Nanobody replacements at the interface with a Nocardiopsis YbaB/EbfC protein

The starting design is a nanobody (VHH) modelled against a loop and the nearby helices of a YbaB/EbfC family DNA-binding protein from Nocardiopsis. All structures and outcomes here come from a structure prediction model's view of the interface, not from measurement.

Target sequence: MERSLEQLRQTQERLAEASANLESVTAEAVSKDRMLSVTVNARGEIAELRFHTDKYRMMAPAELASAIVEVVERARRDVARQVSDAMGGLIPGDSAAREQAVAGDPTALLEELGLGKVHPPT

Starting nanobody: QLQLVESGGGLVQAGGSLRLSCTASGSSFGMGWFRQGPGKEREFVAYIFLRSGLTYYADSVKGRFTISRDNAKNTLYLQMNSLKSEDTAVYYCAAGVTPFDKNNLVWGKGTRVTVSS

A model of the two together, with the target as the first chain:
């Protein structure tokens, strides 16, 4: 009895720490000319897009769109790598498998972690 | 203690298919497959979280292998299609008996898969 309660408490503490660490993961990418930056959260969502100069006013729309897409994709790759590294002690598989799982469905993986909750085994 | 029994291994020609089974004697938080080829270290193949059904795979098998579970029978499956000679290995079933602790896996004894050219 006492060992089971201690194991549950330790599991809950470990998962709460992992969930908090993962919820705080963000990545910023900056365009090559440093004209814009994008910040992406752990779910791969754009949290912020900032223009640091007025260069966008002189850009063709297709050029600006391409720059934004490129920066978003770099930020998303960076976030996926950070989340995968944080999950390295938690789920089986090598880093490549974890990165692909994160990149494919980051919301589902974070929800599986339970964001600090422990569920009975099935 | 949780026990895992694999079955379904055998000899198959390249390009063929095989389905592995693993029956568990009790509950776990997730189950998966690993394999060990001749002269190689044991490597990850696929995993499924049993509550949500979330799955993920090693790059080398993605698109060819499918992990699944029969909810009623406590049985894990690995459907292996488009088999290649490099898939030759002993395949091990594994189960996580604590949540999110990859170092606390229970292992089956393995089933041999041989893929001939």
């Amino acid at each position: 009895m006492e060992r089971s309660l201690e194991q549950l408490r330790q599991t809950q503490e470990r998962l709460a720490e992992a969930s908090a660490n993962l919820e705080s993961v963000t990545a910023e990418a900056v365009s090559k000319d440093r004209m814009l930056s994008v910040t992406v959260n752990a779910r791969g969502e754009i949290a912020e897009l900032r223009f640091h100069t007025d260069k966008y006013r002189m850009m063709a729309p297709a050029e600006l769109a391409s720059a934004i897409v490129e920066v978003v994709e770099r930020a998303r790759r960076d976030v996926a790598r950070q989340v995968s590294d944080a999950m390295g002690g938690l789920i089986p598989g090598d880093s490549a498998a974890r990165e692909q799982a994160v990149a494919g469905d980051p919301t589902a993986l974070l929800e599986e972690l339970g964001l600090g909750k422990v569920h009975p085994p099935t | 203690q949780l026990q895992l029994v694999e079955s379904g291994g055998g000899l198959v020609q390249a390009g063929g298919s095989l389905r592995l089974s693993c029956t568990a004697s009790g509950s776990s938080f997730g189950m998966g497959w690993f394999r060990q080829g001749p002269g190689k270290e044991r490597e990850f193949v696929a995993y499924i979280f049993l509550r949500s059904g979330l799955t993920y795979y090693a790059d080398s098998v993605k698109g060819r292998f499918t992990i699944s579970r029969d909810n009623a029978k406590n049985t894990l499956y690995l459907q292996m299609n488009s088999l290649k000679s490099e898939d030759t290995a002993v395949y091990y079933c594994a189960a996580g008996v604590t949540p999110f602790d990859k170092n606390n896996l229970v292992w089956g004894k393995g089933t041999r898969v041989t893929v001939s050219s």

Numbering runs sequentially along each chain, without an antibody scheme. Binder F44, Y47 and Y56 gather around P92 in the target loop, while binder F49, S52 and L54 meet the target helix carrying L109 and E112. The binder's CDR3, from P99 to K102, lies along target G88 to P92 and reaches the N-terminal helix. Binder S27 to F29 touch the target's C-terminal tail. Each mutant is made from, and compared with, the incumbent, meaning the best design so far.

1. Y47F with D101I is predicted to be severely damaging. In the incumbent, binder Y47 rests against target P92, and binder D101 shares a backbone hydrogen bond with target L90. The replacements remove a hydroxyl and exchange a carboxylate for a branched hydrocarbon. The model cannot place the mutant reliably, so there are no new contacts to show which matters more. The starting design stays.

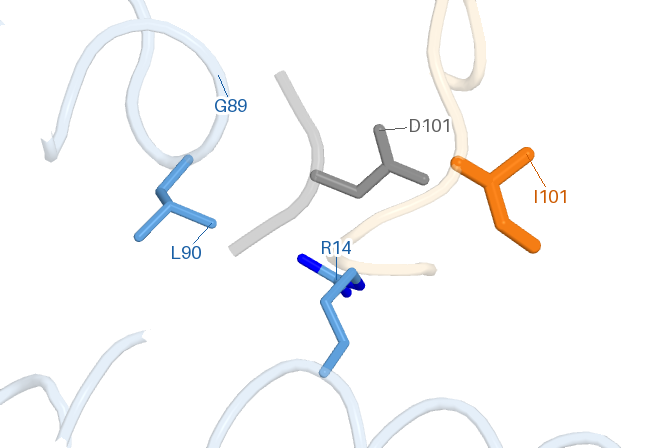
D101I laid onto the starting pose near target R14, G89 and L90, with the old side chain gray, the new one orange and target residues blue. In every panel, a dashed line is a polar contact in that particular model; a bond that most other predictions lack is treated as absent in the text.

2. With T98Q and K102E, the modelled interface improves. Binder position 98 has no steady contact before or after. Binder K102 lay along the target loop, hydrogen bonding to the G88 backbone but bringing its positive charge close to target R98. E102 pairs backbones with target G89 and still touches P92, while binder S27 to F29 lose their contacts with target P121 and T122. Relief of charge repulsion is a plausible explanation, though neither replacement is isolated. Both are carried forward.

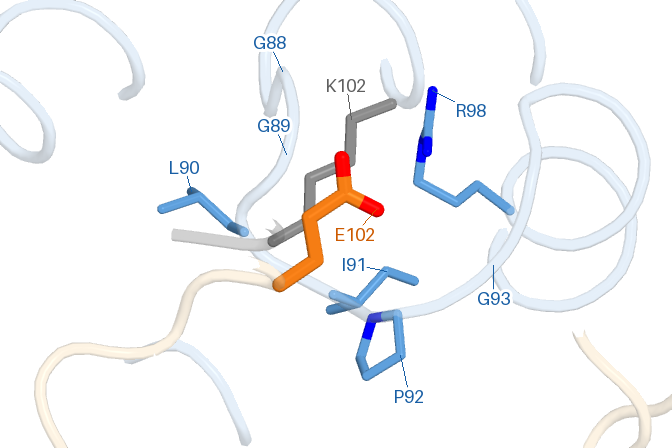
K102E beside target G88 to G93 and R98.

3. Combining Y47F and P99T makes the nanobody much less likely to bind, by the model. Binder Y47 sits against target P92, whereas binder P99 only grazes target T11. Proline restricts the backbone, so threonine might loosen CDR3, but the lost tyrosine hydroxyl could equally be responsible. No dependable pose emerges, and the incumbent is kept.

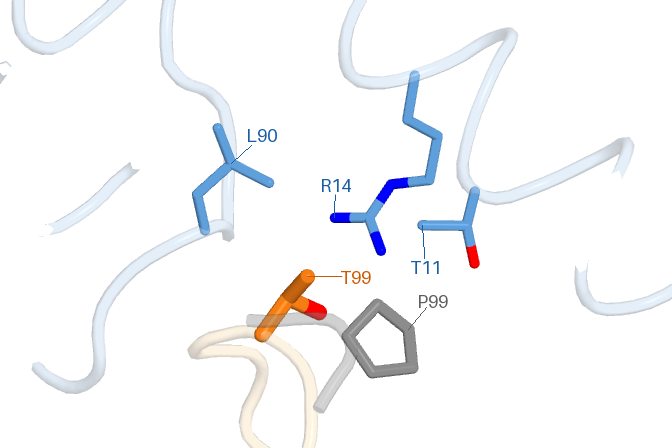
P99T overlaid on the incumbent's pose, with target T11, R14 and L90.

4. F49I plus E102Q is predicted to destabilize the complex greatly. The ring of binder F49 spans target I91, L109 and E112, a reach that isoleucine may lack. Glutamine keeps roughly the shape of binder E102, beside target G89 and P92, but drops its charge. With the mutant's placement uncertain, these remain possibilities, and neither replacement is adopted.

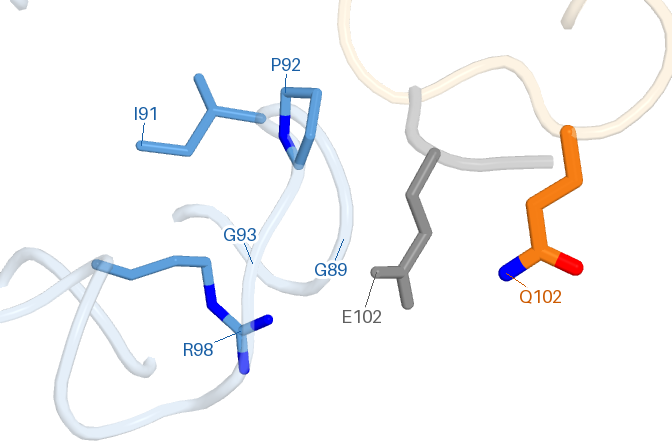
E102Q on the incumbent's pose, near target G89, P92 and R98.

5. The pair V97L and E102V is predicted to be strongly deleterious. Binder V97 has no regular partner on the target, while binder E102 makes the backbone bond to target G89. Valine can form that bond in principle, but it is uncharged and branches close to the backbone, which may suit this loop poorly. The model offers no trustworthy pose to check that against, and the pair is dropped.

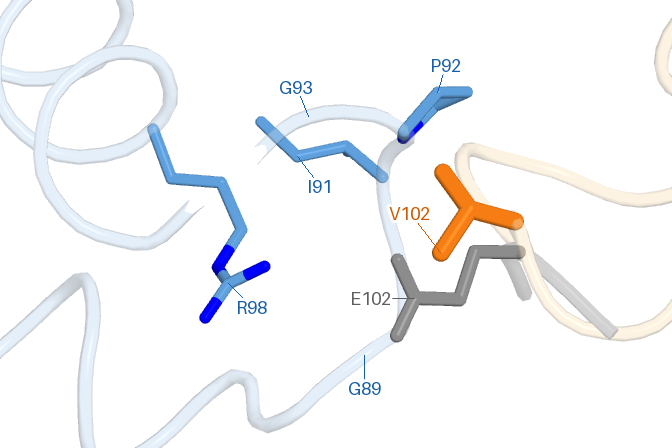
E102V superimposed on the incumbent's pose, with target G89, I91, P92, G93 and R98.

6. S28T together with L50W is predicted to be neutral. Neither binder position makes steady contact with the target in either form, which probably explains why even a bulky tryptophan is accommodated. Binder Y56 picks up a contact with target I91 without appreciable benefit, so the incumbent remains.

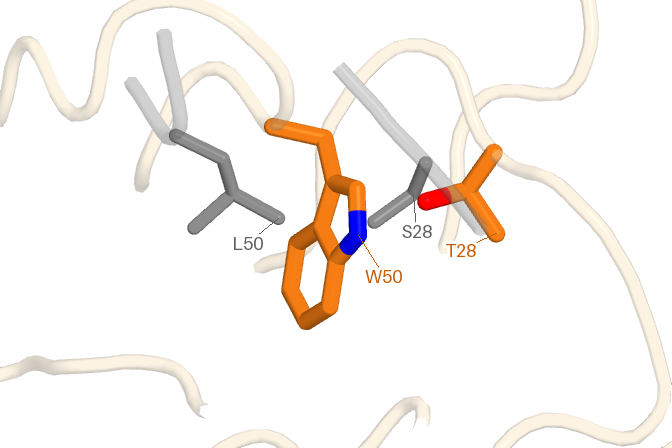
L50W and S28T, with no target residue close enough to draw.

7. When S28T is paired with E102V, the modelled interface deteriorates sharply. Binder S28 has no lasting contact to lose, but binder E102 lies against target G89 and P92. The mutant has no convincing placement and is discarded. Since S28T was tolerated in mutant 6, suspicion falls mainly on the valine.

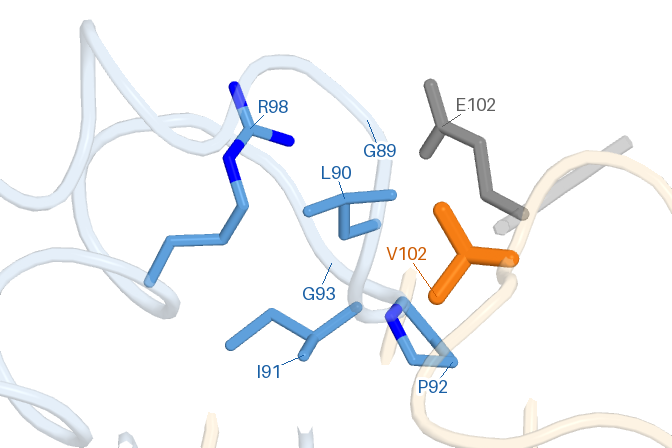
E102V set on the incumbent's pose, alongside target G89 to G93 and R98.

8. V97L with E102I is less likely to bind, by the model. Binder position 97 still makes no steady contact, but the nanobody adopts a different pose. Where E102 met target G89 and P92, I102 lies against target L8 and R9, with a backbone hydrogen bond to Q12. A hydrophobic residue here may favor the original arrangement less than glutamate does. The incumbent stands.

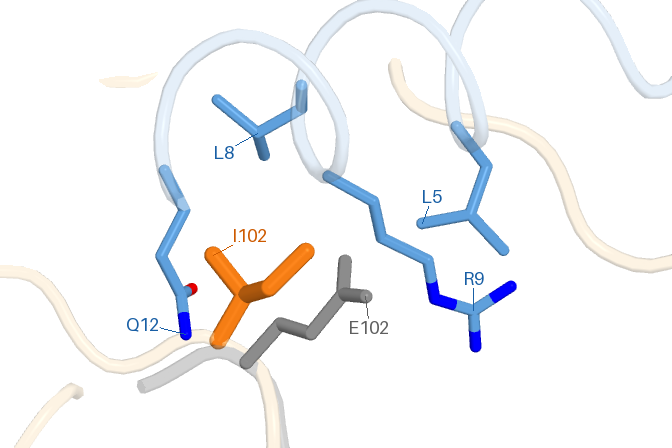
E102I near target L5, L8, R9 and Q12, with the old binder laid onto the new pose.

9. Making both Y47F and Y56F is predicted to be highly damaging. Both binder tyrosines touch target P92, and Y56 also hydrogen bonds to its backbone and contacts target A97 and A101. Phenylalanine keeps each ring but has no hydroxyl to donate such a bond. The model no longer settles on a pose, suggesting that at least one hydroxyl matters. Both tyrosines stay.

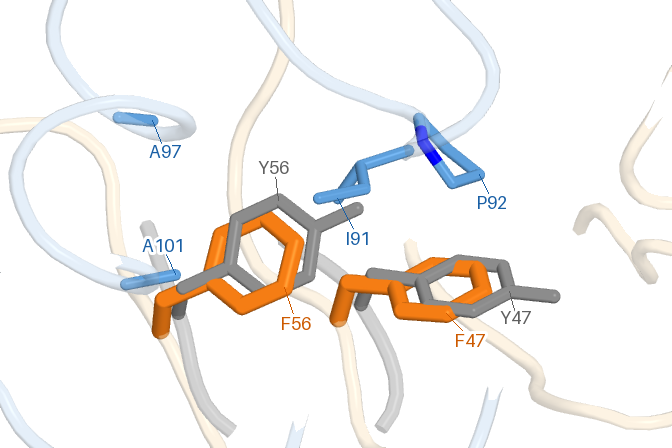
Y56F and Y47F with target I91, P92, A97 and A101.

10. For P99L with E102V, the prediction is a heavily destabilized complex. Binder P99 only brushes target T11, though its ring may help shape the CDR3 stretch that brings E102 to target G89. The mutant cannot be positioned with confidence and is set aside. Other E102V mutants also fare badly, so little can be concluded about leucine itself.

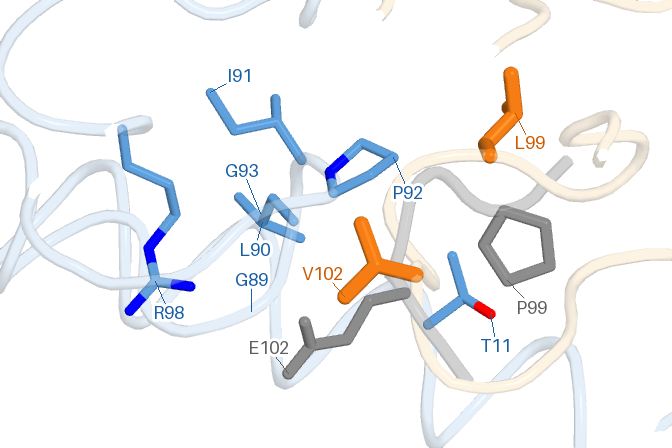
E102V and P99L on the incumbent's pose, near target T11, G89 to G93 and R98.

11. F100Y alongside E102V is predicted to be deleterious. Binder F100 leans on target L113, and tyrosine adds a polar hydroxyl near that hydrophobic contact, while valine again removes the acid beside the target loop. The setback is smaller than for the earlier E102V mutants, but without a reliable pose the contacts cannot say why. Neither replacement is kept.

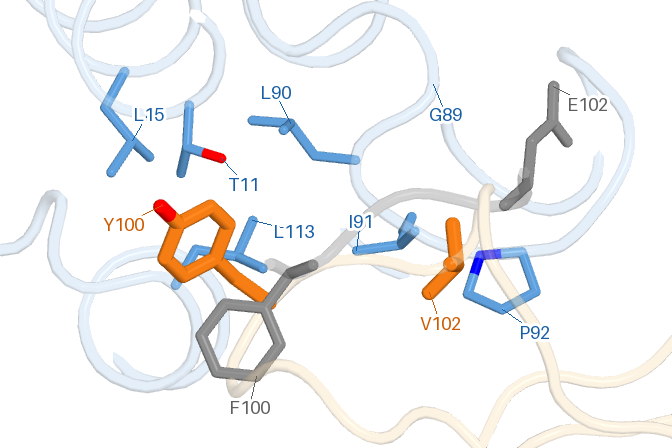
F100Y and E102V overlaid on the incumbent's pose, with target T11, L15, G89 to P92 and L113.

12. L50W and F100T together are predicted to be strongly beneficial. Binder W50 has no steady target contact. Binder T100 gives up the phenylalanine's contact with target L113 and makes backbone hydrogen bonds with target L90 and I91. Binder Y56 gains target I91, binder Q98 reaches target Q7, and the binder P99 backbone bonds to target T11, although binder E102 no longer packs against G89. A smaller side chain may let the two backbones approach. L50W was tolerated without benefit in mutant 6, making F100T the likelier cause, though they could cooperate. Both enter the new incumbent.

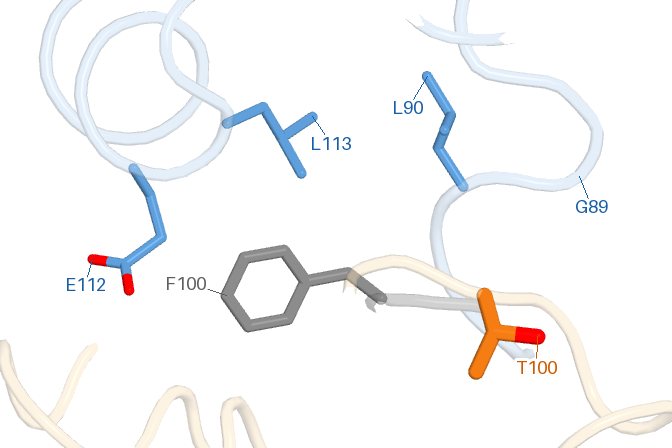
F100T with target G89, L90, E112 and L113.

13. With Y47F and Y56H, binding becomes far less likely, by the model. Binder Y47 touches target P92, and binder Y56 fits among target I91, P92, A97 and A101 while bonding to the P92 backbone. Histidine can donate a hydrogen bond, but its shorter reach may not serve. No firm pose is found, and Y47F again clouds the attribution. The incumbent is unchanged.

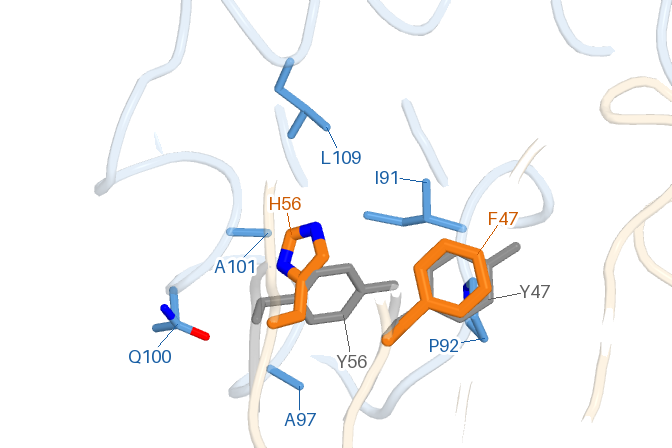
Y56H and Y47F placed on the incumbent's pose, near target I91, P92, A97 and A101.

14. The modelled interface deteriorates greatly on combining F29G and T100Y. In the incumbent, binder F29 covers target E112 and L113, whereas glycine scarcely reaches E112. The pose changes, and binder Y100 contacts target M1, L8, R9 and Q12, hydrogen bonding to the last, in place of T100's backbone pairing with L90 and I91. This fits the idea that a large ring hinders that pairing, although losing F29 may contribute. The mutant is rejected.

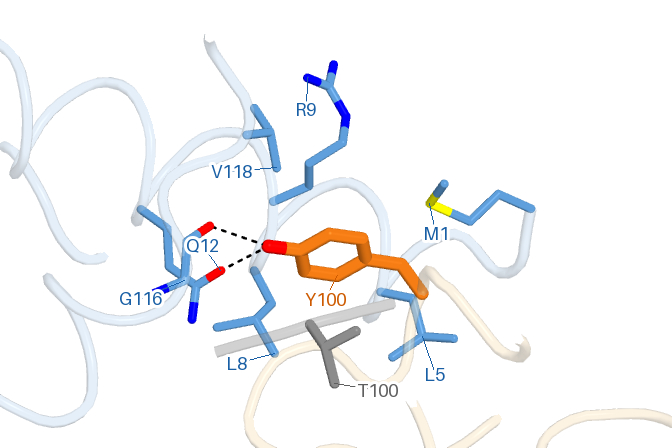
T100Y near target M1, L8, R9 and Q12, with the old binder superimposed on the new pose.

15. N104S plus L105F is predicted to be very damaging. Serine loses binder N104's contact with target Q7, while binder F105 meets target P92 more fully than leucine did. Nearby, the backbone bonds from binder T100 to target I91 and from binder D101 to target G89 disappear. The extra packing apparently cannot make up for a disturbed CDR3, and the incumbent holds.

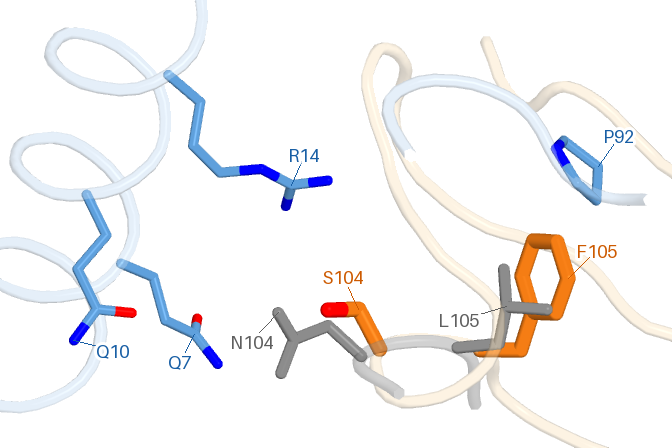
N104S and L105F with target Q7, Q10, R14 and P92.

16. Introducing S52M and T100P is predicted to destabilize the complex severely. Binder S52 hydrogen bonds to target E112, which methionine's side chain cannot reproduce. Binder T100 pairs with the backbone of target L90 and I91, and proline lacks an amide hydrogen to donate. Either loss could explain why the model finds no secure pose, and neither replacement is retained.

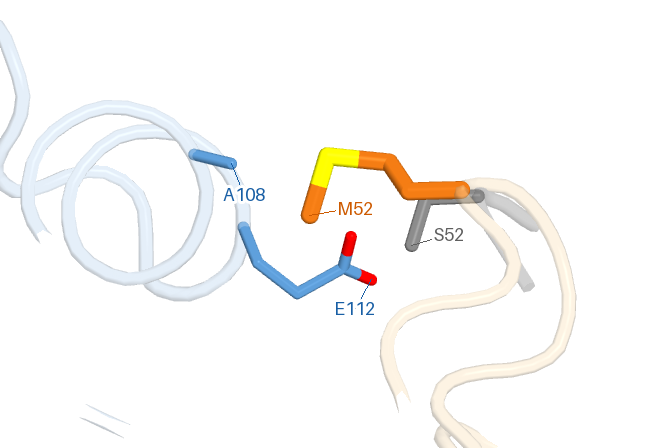
S52M laid onto the incumbent's pose beside target A108 and E112.

17. The P99M and D101L mutant is much less likely to bind, by the model. Binder M99 keeps target L90 and L113 and adds L15, but loses proline's contacts with T11. Binder L101 keeps the backbone bond to target G89 and gains L15, A18, M87 and L90. Meanwhile, binder T100 loses its bond to target L90, and binder F29 and Q98 part from target E112 and Q7, respectively. The added hydrophobic contact seems to cost the surrounding fit, so the incumbent stays.

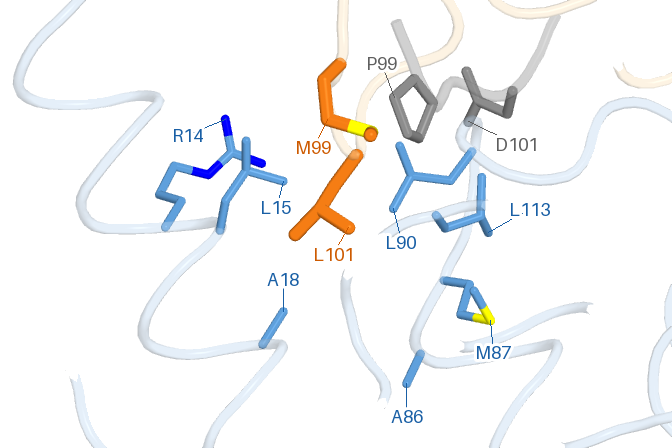
D101L and P99M near target L15, A18, M87, L90 and L113, with the old binder laid onto the new pose.

18. F29R with F49Y is predicted to be highly deleterious. Between them, the two binder phenylalanines cover target I91, L109, E112 and L113. Arginine could in principle pair with E112, but this patch is otherwise hydrophobic and both replacements add polarity. That mismatch is only an inference, since the mutant's pose is unresolved. Both phenylalanines are kept.

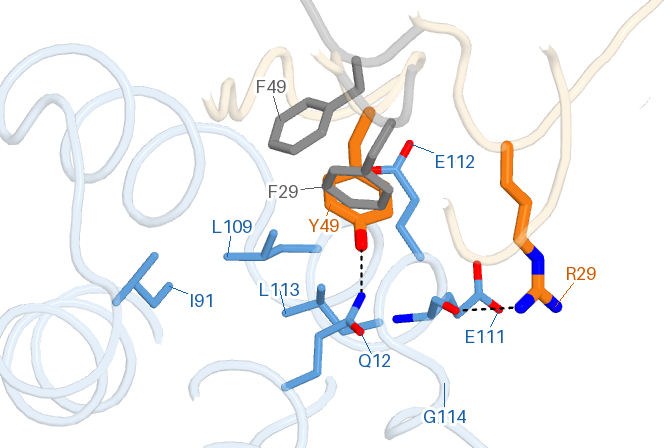
F49Y and F29R with target residues including I91, L109, E112 and L113.

19. After F49S and L54F, the modelled interface deteriorates steeply. Binder F49 and L54 both rest on target L109, with F49 also reaching I91 and E112. Serine removes most of that nonpolar surface, and a ring at binder position 54 may be poorly placed to restore it. The model gives no credible pose, and the mutant is not carried forward.

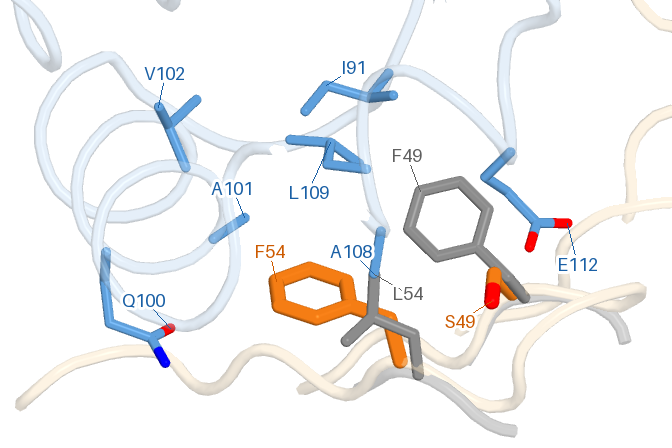
L54F and F49S on the incumbent's pose, near target I91, A108, L109 and E112.

The best design overall is mutant 12, carrying L50W, T98Q, F100T and K102E relative to the start. By the model it is far more likely to bind than the starting nanobody, although confidence in its interface is only moderate.

Final nanobody: QLQLVESGGGLVQAGGSLRLSCTASGSSFGMGWFRQGPGKEREFVAYIFWRSGLTYYADSVKGRFTISRDNAKNTLYLQMNSLKSEDTAVYYCAAGVQPTDENNLVWGKGTRVTVSS

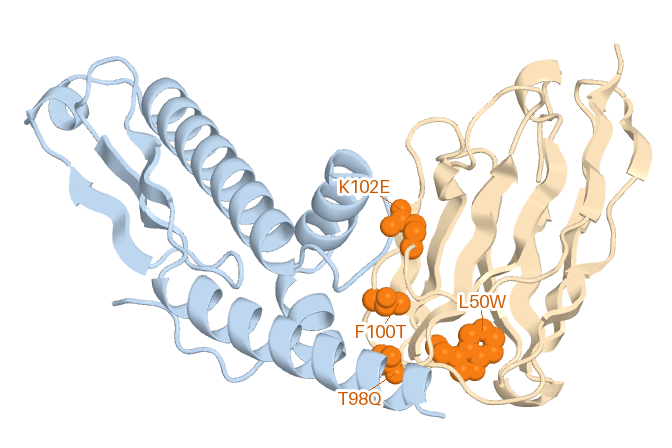
The final complex, with the target pale blue, the binder pale orange and side chains that differ from the start as orange spheres.

Against this target, the predictions favor a CDR3 that pairs its backbone with the loop from target G89 to I91. That goes with a small residue, threonine, at binder position 100, flanked by P99 and D101. They also favor glutamate at binder 102, which ends up touching target P92 and hydrogen bonding to the G93 backbone. Binder Q98 and N104 supply polar side chains against target Q7.

Around that core, the favored binder keeps aromatic F44, Y47 and Y56 at target P92, with the tyrosine hydroxyls intact. Hydrophobic F29, F49 and L54 cover the target helix from L109 to L113, and small, polar S52 bonds to target E112. Binder positions 28 and 50 appear more permissive. Because the replacements came in pairs, individual warnings are tentative, but the predictions argue against rings or proline at binder 100, lysine or branched hydrocarbons at 102, smaller or more polar residues at 29 and 49, and extra hydrophobic bulk that costs backbone hydrogen bonds.